Scientist: The target is a TerB family tellurite resistance protein from Bacteroidota, possibly just one domain of it. Its sequence is MKQILQLLIIFLSGPAFAQYDPGATMMIAQNNLMYNNTIQSFVNQNIMNDIAYGKAGSRTKKAGTKAKSSVNNAAFLFGPSVTTSQTVQQDIINTIKQKNHQVGNSLEKAFKLDKPFPRYVTYLKSLGLDVQHNYADAFAAYILGMWRIANKAADPGADKIQAVREQVTLTLDVAGWSNEQKQEAAEYMIYDLILANESYNSAKKEGMIKEARAYSDMVHNRFLRKNQLDLRSMTLSKNGLTKKL

The starting binder is a 70-residue minibinder: MEDSKYFREFRKEARKQARKKLKKARSSSSSSSSREAIRDVLAFFVSPLGFGGPGDVSEEDLALALDILE

Predicted structure:
Amino acid sequence: MKQILQLLIIFLSGPAFAQYDPGATMMIAQNNLMYNNTIQSFVNQNIMNDIAYGKAGSRTKKAGTKAKSSVNNAAFLFGPSVTTSQTVQQDIINTIKQKNHQVGNSLEKAFKLDKPFPRYVTYLKSLGLDVQHNYADAFAAYILGMWRIANKAADPGADKIQAVREQVTLTLDVAGWSNEQKQEAAEYMIYDLILANESYNSAKKEGMIKEARAYSDMVHNRFLRKNQLDLRSMTLSKNGLTKKL
Amino acid sequence: MEDSKYFREFRKEARKQARKKLKKARSSSSSSSSREAIRDVLAFFVSPLGFGGPGDVSEEDLALALDILE
Repeated sequence: MKQILQLLIIFLSGPAFAQYDPGATMMIAQNNLMYNNTIQSFVNQNIMNDIAYGKAGSRTKKAGTKAKSSVNNAAFLFGPSVTTSQTVQQDIINTIKQKNHQVGNSLEKAFKLDKPFPRYVTYLKSLGLDVQHNYADAFAAYILGMWRIANKAADPGADKIQAVREQVTLTLDVAGWSNEQKQEAAEYMIYDLILANESYNSAKKEGMIKEARAYSDMVHNRFLRKNQLDLRSMTLSKNGLTKKL
Repeated sequence: MEDSKYFREFRKEARKQARKKLKKARSSSSSSSSREAIRDVLAFFVSPLGFGGPGDVSEEDLALALDILE
């Protein structure tokens, strides 16, 4: 009797996942981003250094490299849910409102009237990064955008953007992630990029040089402290993001 | 890339509220309480710039943010 009821719940559980607690969803996505597939693991891996300098090339050029890249690329795909997107945005707004109502209300207005998320999705897709359907593309946009702020760099060319995309695709592992987990993590990363990039670019445009420098330093310091990644020691080339030394 | 009117307003509101809390925290005279209150405010500026608690803002970021607000 209980086993039959449990099986029925499993068969009916597909739509039910969309109705769970939004706070729990954000927590799961953040934990998965920080714990199971962290930027720190990606960037500190010897694999990425070996790929950048060609040391792992003879091992990775076994017959499976192209097939592996194709399979890994499909693993990053997700079908975006409107409900999940609304949950992510509202959770970000609510988090800020809990800290300060006036600031949170202002952020809510900015998200809903300026609509930066669809604007960034459109812009990034024009650069060859489909962040709305591909977690690896969202990660590439995120790390490259933060690298640009930390280094006060100009916008990179399309060939270098594609190099970072390929580098990320070869390095990340999302095995066991659900469709919803990929979407949530991707959208949280893009919102993080929006907040950092809008602050930095706005300060630069207003001639607030001290503030722009401080935002660049904050991005650098956060990645160094949280992710063990020295963005300022990295350069962007045809081989993606590699260490200068 | 087009400037966002409401994001500029958000940034201005965040600075305004940060300055108000900084002034209030300094009048409390407790250095421990002042630093914690300042970190609460600075979570608006650090990435995930709106998600972190007081412990997510490093001493280096605190110094940078104080320099901006003053």

Where does it sit?

Colleague: On a mostly helical site, where hydrophobic target residues such as V103, L107, L195 and M218 lie among charged ones. Every structure and outcome here comes from prediction, not measurement. Each variant is compared with the reference, the best design so far.

Scientist: What do E2R and L49R do?

Colleague: Computed binding goes down sharply, and the binder has no reliable placement. Its loop residue E2 only grazed target R119, while L49, in helix 2, rested on target L195. Arginine there may bury a charge, though the edits aren't separated.

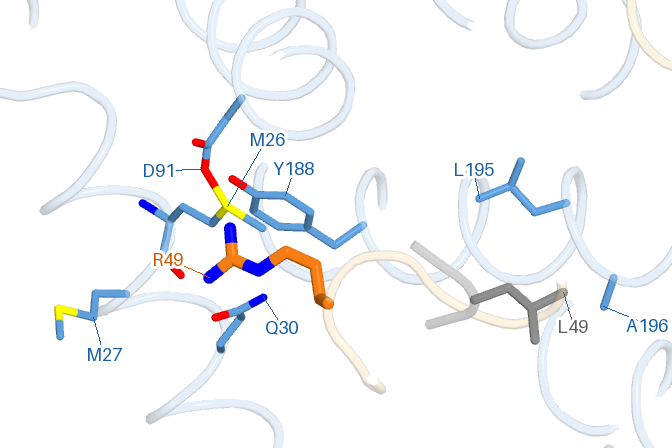
L49R overlaid on the earlier pose near target L195 and A196, with the old side chain gray, the new orange and target residues blue. These views use one predicted model apiece and draw its polar contacts as dashes; a bond that most other predictions lack is treated as absent in the text.

Scientist: And L64F, in helix 3?

Colleague: Computed binding goes down. The leucine lay against target A214 and M218; the ring keeps A214 but trades M218 for K210. It probably fits this spot less well.

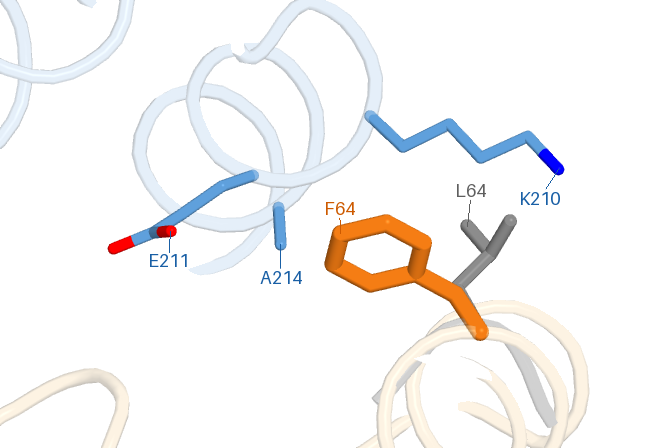
L64F beside target K210, E211 and A214.

Scientist: How about F7H, A43G and L64E?

Colleague: Computed binding goes far down, with no dependable pose. Binder F7, in helix 1, nestled among target A110, F111, P116 and I194. Making it and L64 more polar plausibly spoils hydrophobic packing. Binder A43 had no lasting contact, but glycine could loosen helix 2.

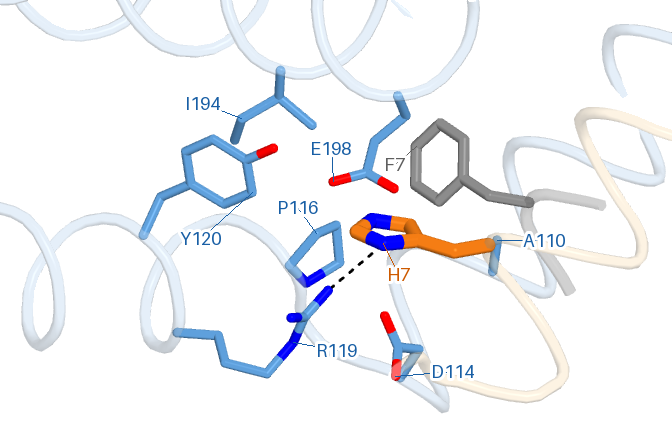
F7H among target A110, P116 and I194.

Scientist: What about R11F with F51L?

Colleague: Computed binding goes up a lot, and this becomes the reference. In helix 1, R11 hydrogen-bonded to target S202 and paired with E206; phenylalanine instead lies against target E198, S199 and S202. In the binder's loop, L51 brushes target N36, where F51 had no stable contact. Ring packing may outweigh the lost salt bridge, but either edit could be responsible.

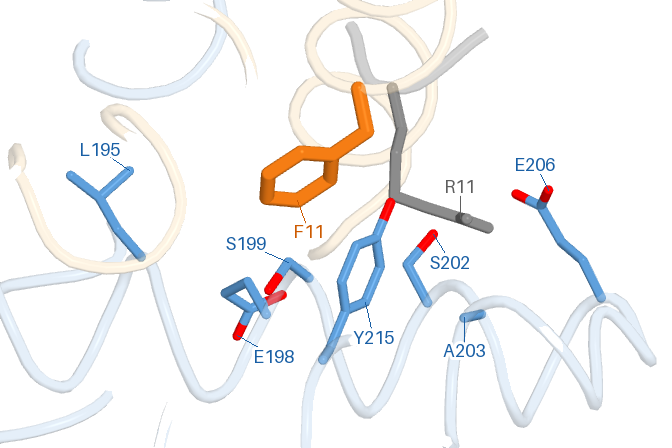
R11F near target E198, S199, S202 and E206.

Scientist: D3S, P54M and I68L?

Colleague: Together they send computed binding down. Binder S3 settles against target N201 and S202, and M54 reaches target I9. In helix 3, L68 gains target K210 but lacks the isoleucine's contact with Y215. Backbone hydrogen bonds from binder Y6 and F7 to target D114 also go, so the cause is unclear.

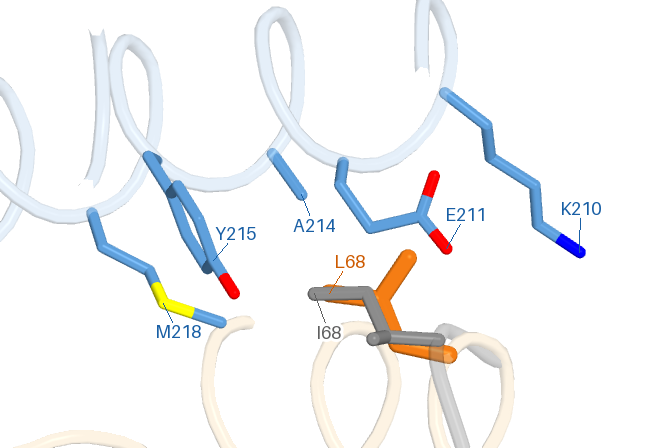
I68L with target K210, E211, A214 and Y215.

Scientist: Suppose I68L comes with R15F and S27R?

Colleague: Computed binding goes down steeply. In helix 1, R15 lay on target M208, whereas the ring only skims target Y215. Binder L68 again loses Y215, and position 27 makes no lasting contact either way. The acidic surroundings may suit arginine at 15 better.

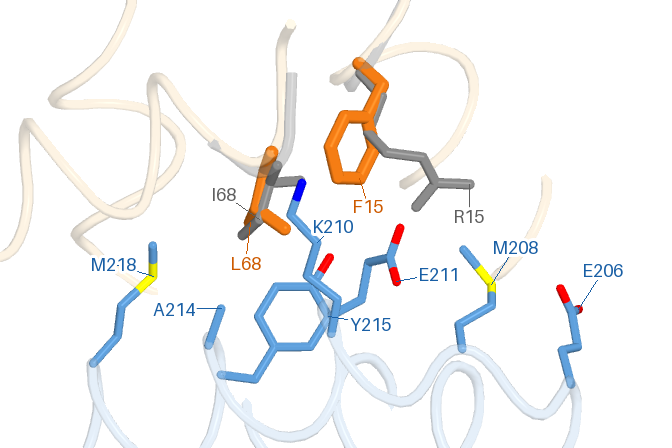
I68L and R15F near target E206, M208 and Y215.

Scientist: What happens with S4N, Y6E and R8T?

Colleague: There is a large step down in computed binding. Binder N4 keeps the hydrogen bond to target E198, E6 adds a salt bridge to target K109, and T8 escapes the like charge of target K205 but loosens its contact with E206. These contacts don't explain so big a drop.

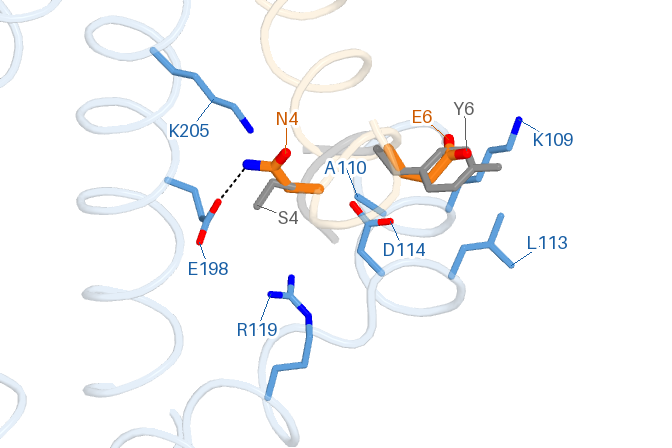
Y6E and S4N near target K109, D114 and E198.

Scientist: And Y6A alone?

Colleague: Computed binding stays about level. Alanine, early in helix 1, still touches target A110 and L113 but loses K109 and D114, and the pose shifts. The ring appears dispensable. We keep the reference.

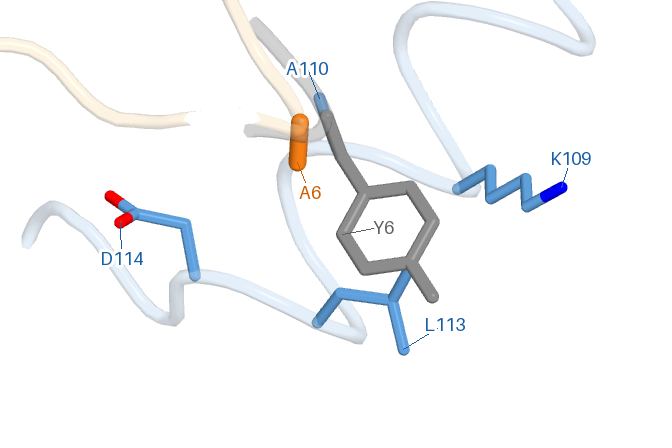
Y6A beside target K109, A110, L113 and D114.

Scientist: F10L with P54K?

Colleague: Down goes computed binding. In helix 1, F10 spanned target V103, S106 and L107, and the smaller leucine misses V103. Binder K54 loses the proline's faint contact with target K226. Either change could matter.

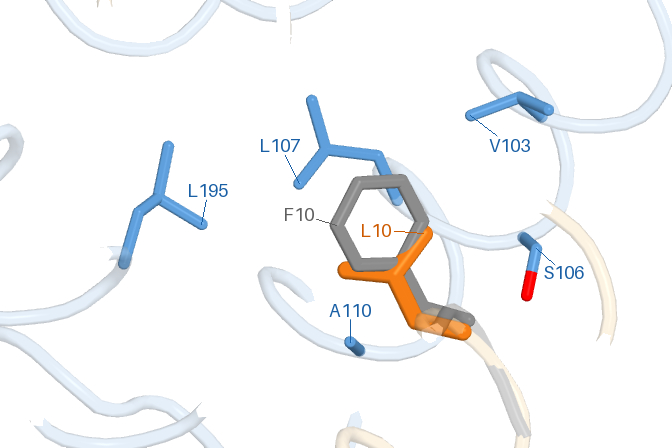
F10L against target V103, S106 and L107.

Scientist: What of E2L, K5L and R15N?

Colleague: Computed binding goes down heavily, leaving no trustworthy pose. Binder E2 had no persistent contact, K5 grazed target D114, and R15 lay on target M208. Losing R15 may contribute, as might swapping exposed charges for leucines.

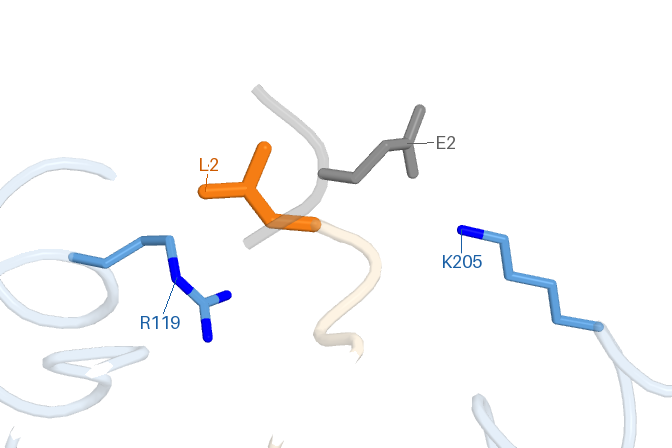
E2L overlaid on the earlier pose near target R119 and K205.

Scientist: And P54M by itself?

Colleague: It takes computed binding down. The proline hardly met target K226, and methionine finds no consistent partner. Proline's rigidity may shape the binder's loop, which would fit the earlier methionine and lysine variants too.

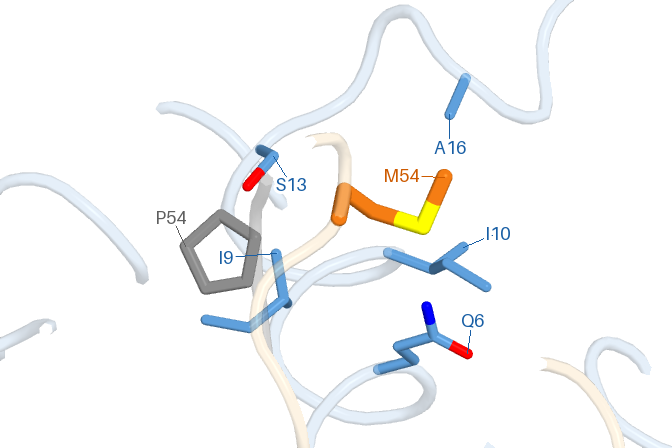
P54M, with the old binder overlaid on the new pose, near target Q6, I9 and I10.

Scientist: How do D3S, G53P and D61N fare?

Colleague: Computed binding goes up, giving a new reference with a shifted pose. In helix 3, N61 keeps the aspartate's contacts with target M218 and N221 and adds a hydrogen bond to the M218 backbone, which its amide can donate. Binder S3 meets target N201 and S202. P53 skims target N36 as glycine did, perhaps stiffening the loop. No edit earns the credit alone.

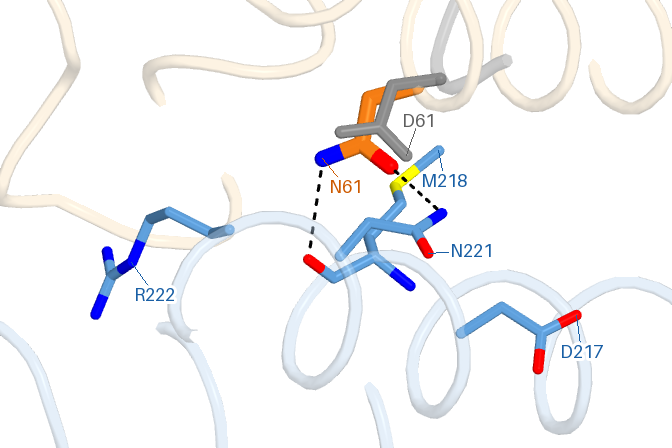
D61N beside target D217, M218 and N221.

Scientist: K21R and L51M?

Colleague: Computed binding hardly moves, so the reference stands. In helix 1, R21 hydrogen-bonds to the backbone of target K99 and lies on N100, which the lysine only brushed. Binder M51 keeps target Y35 but gives up I92 and D192. Gain and loss may cancel.

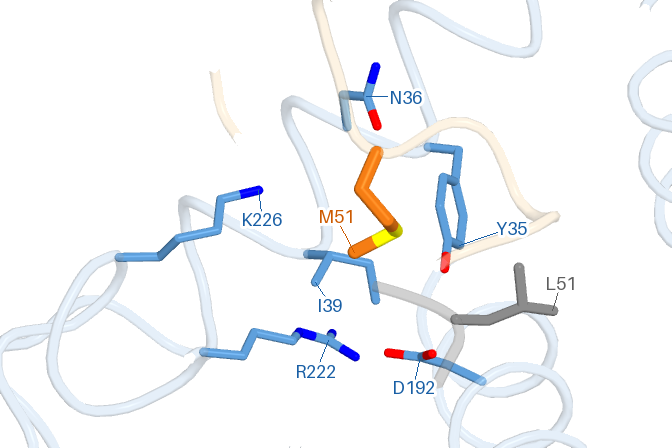
L51M near target Y35, N36 and D192.

Scientist: What about F7K, F11L and P53K?

Colleague: Computed binding goes a long way down, and no convincing pose remains. Lysine at 7 would bring charge to the hydrophobic patch around target F111 and P116, a likely culprit. But leucine also removes the ring lying on target E198 and S199, and K53 may relax the binder's loop.

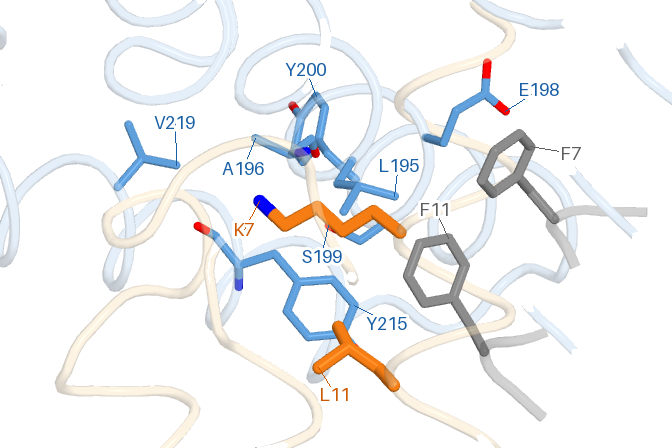
F7K and F11L overlaid on the earlier pose near target L195, E198 and S199.

Scientist: P48A, in helix 2?

Colleague: With that, computed binding goes up, and it becomes the reference. Proline grazed target I96; alanine grazes both I96 and L195. Target L195 now meets binder F11 instead of F7, and binder E13 gains target Q102 and V103. Alanine's own contacts are slight, so a more relaxed helix may be the explanation.

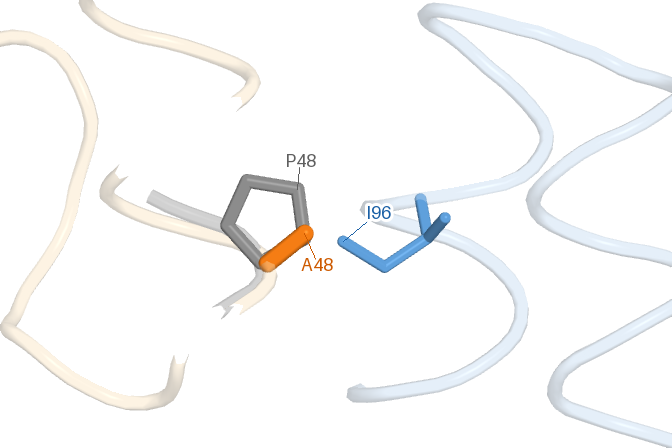
P48A next to target I96.

Scientist: And E13V?

Colleague: Computed binding is essentially unchanged. In helix 1, valine keeps target V103 and S106 while losing Q102, so the charge seems unnecessary. The reference retains glutamate.

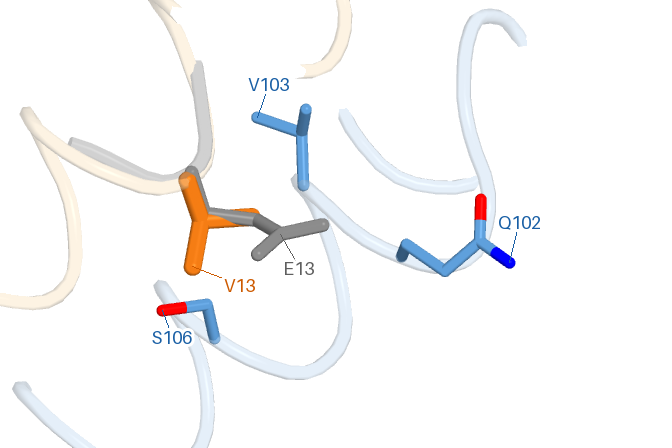
E13V with target Q102, V103 and S106.

Scientist: E13D, E60I and I68W?

Colleague: That sends computed binding sharply down. The shorter D13 hydrogen-bonds to target S106 but loses Q102 and V103. In helix 3, I60 forfeits the salt bridge to target R225, and W68 retains only target E211, losing K210, A214 and Y215. Tryptophan may be too bulky, though all three could contribute.

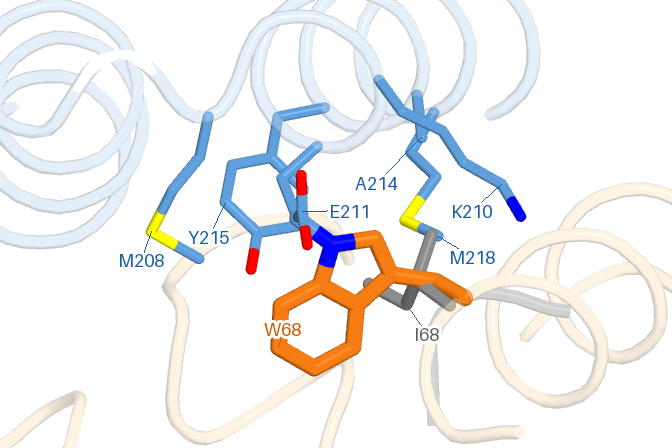
I68W near target K210, E211, A214 and Y215.

Scientist: What does M1L do?

Colleague: It leaves computed binding about where it was. At the binder's tip, leucine lies on target Y120 and Y123 as methionine did, though a backbone hydrogen bond to target N201 goes. Either hydrophobic side chain seems to serve, and the reference stays.

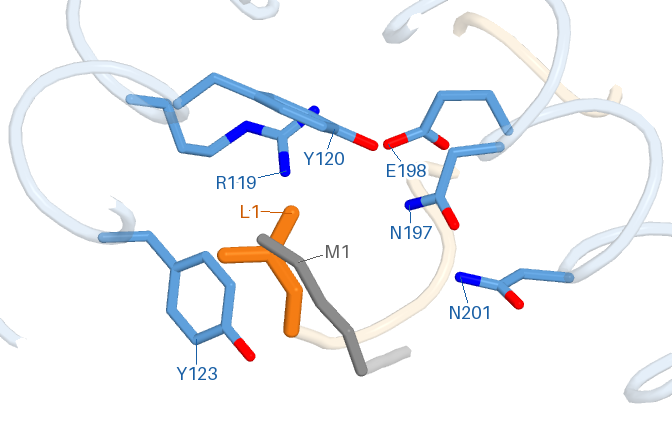
M1L beside target Y120, Y123 and N201.

Scientist: Which design is best overall?

Colleague: The one carrying D3S, R11F, P48A, F51L, G53P and D61N. Its computed binding is far above the start's, and its interface is confidently predicted: MESSKYFREFFKEARKQARKKLKKARSSSSSSSSREAIRDVLAFFVSALGLGPPGDVSEENLALALDILE

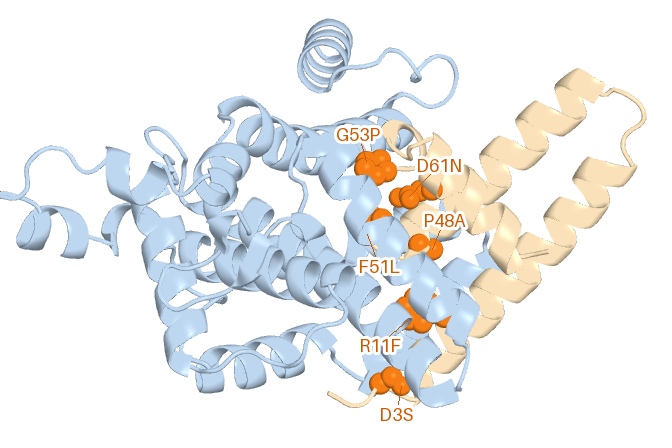
The final complex, with the target pale blue, the binder pale orange and side chains that differ from the start as orange spheres.

Scientist: So what does this target want from a binder?

Colleague: The predictions favor an aromatic face on helix 1: F7 against target F111 and P116, F10 on V103 and L107, and F11 on L195 and S199, with R15 near target E206. In helix 2, F44 covers target I96, and L49 meets Y215. In helix 3, they favor aliphatic L64 and I68 along target A214 to M218, an amide at 61, and E60 facing target R225. Much of this rests on combined edits, and F44 is never varied.

Single edits support alanine at 48, proline at 54 and leucine over phenylalanine at 64, while positions 1, 6 and 13 tolerate some change. The predictions argue against charge at 7, 49 or 64, extra bulk in helix 3, and replacing R15.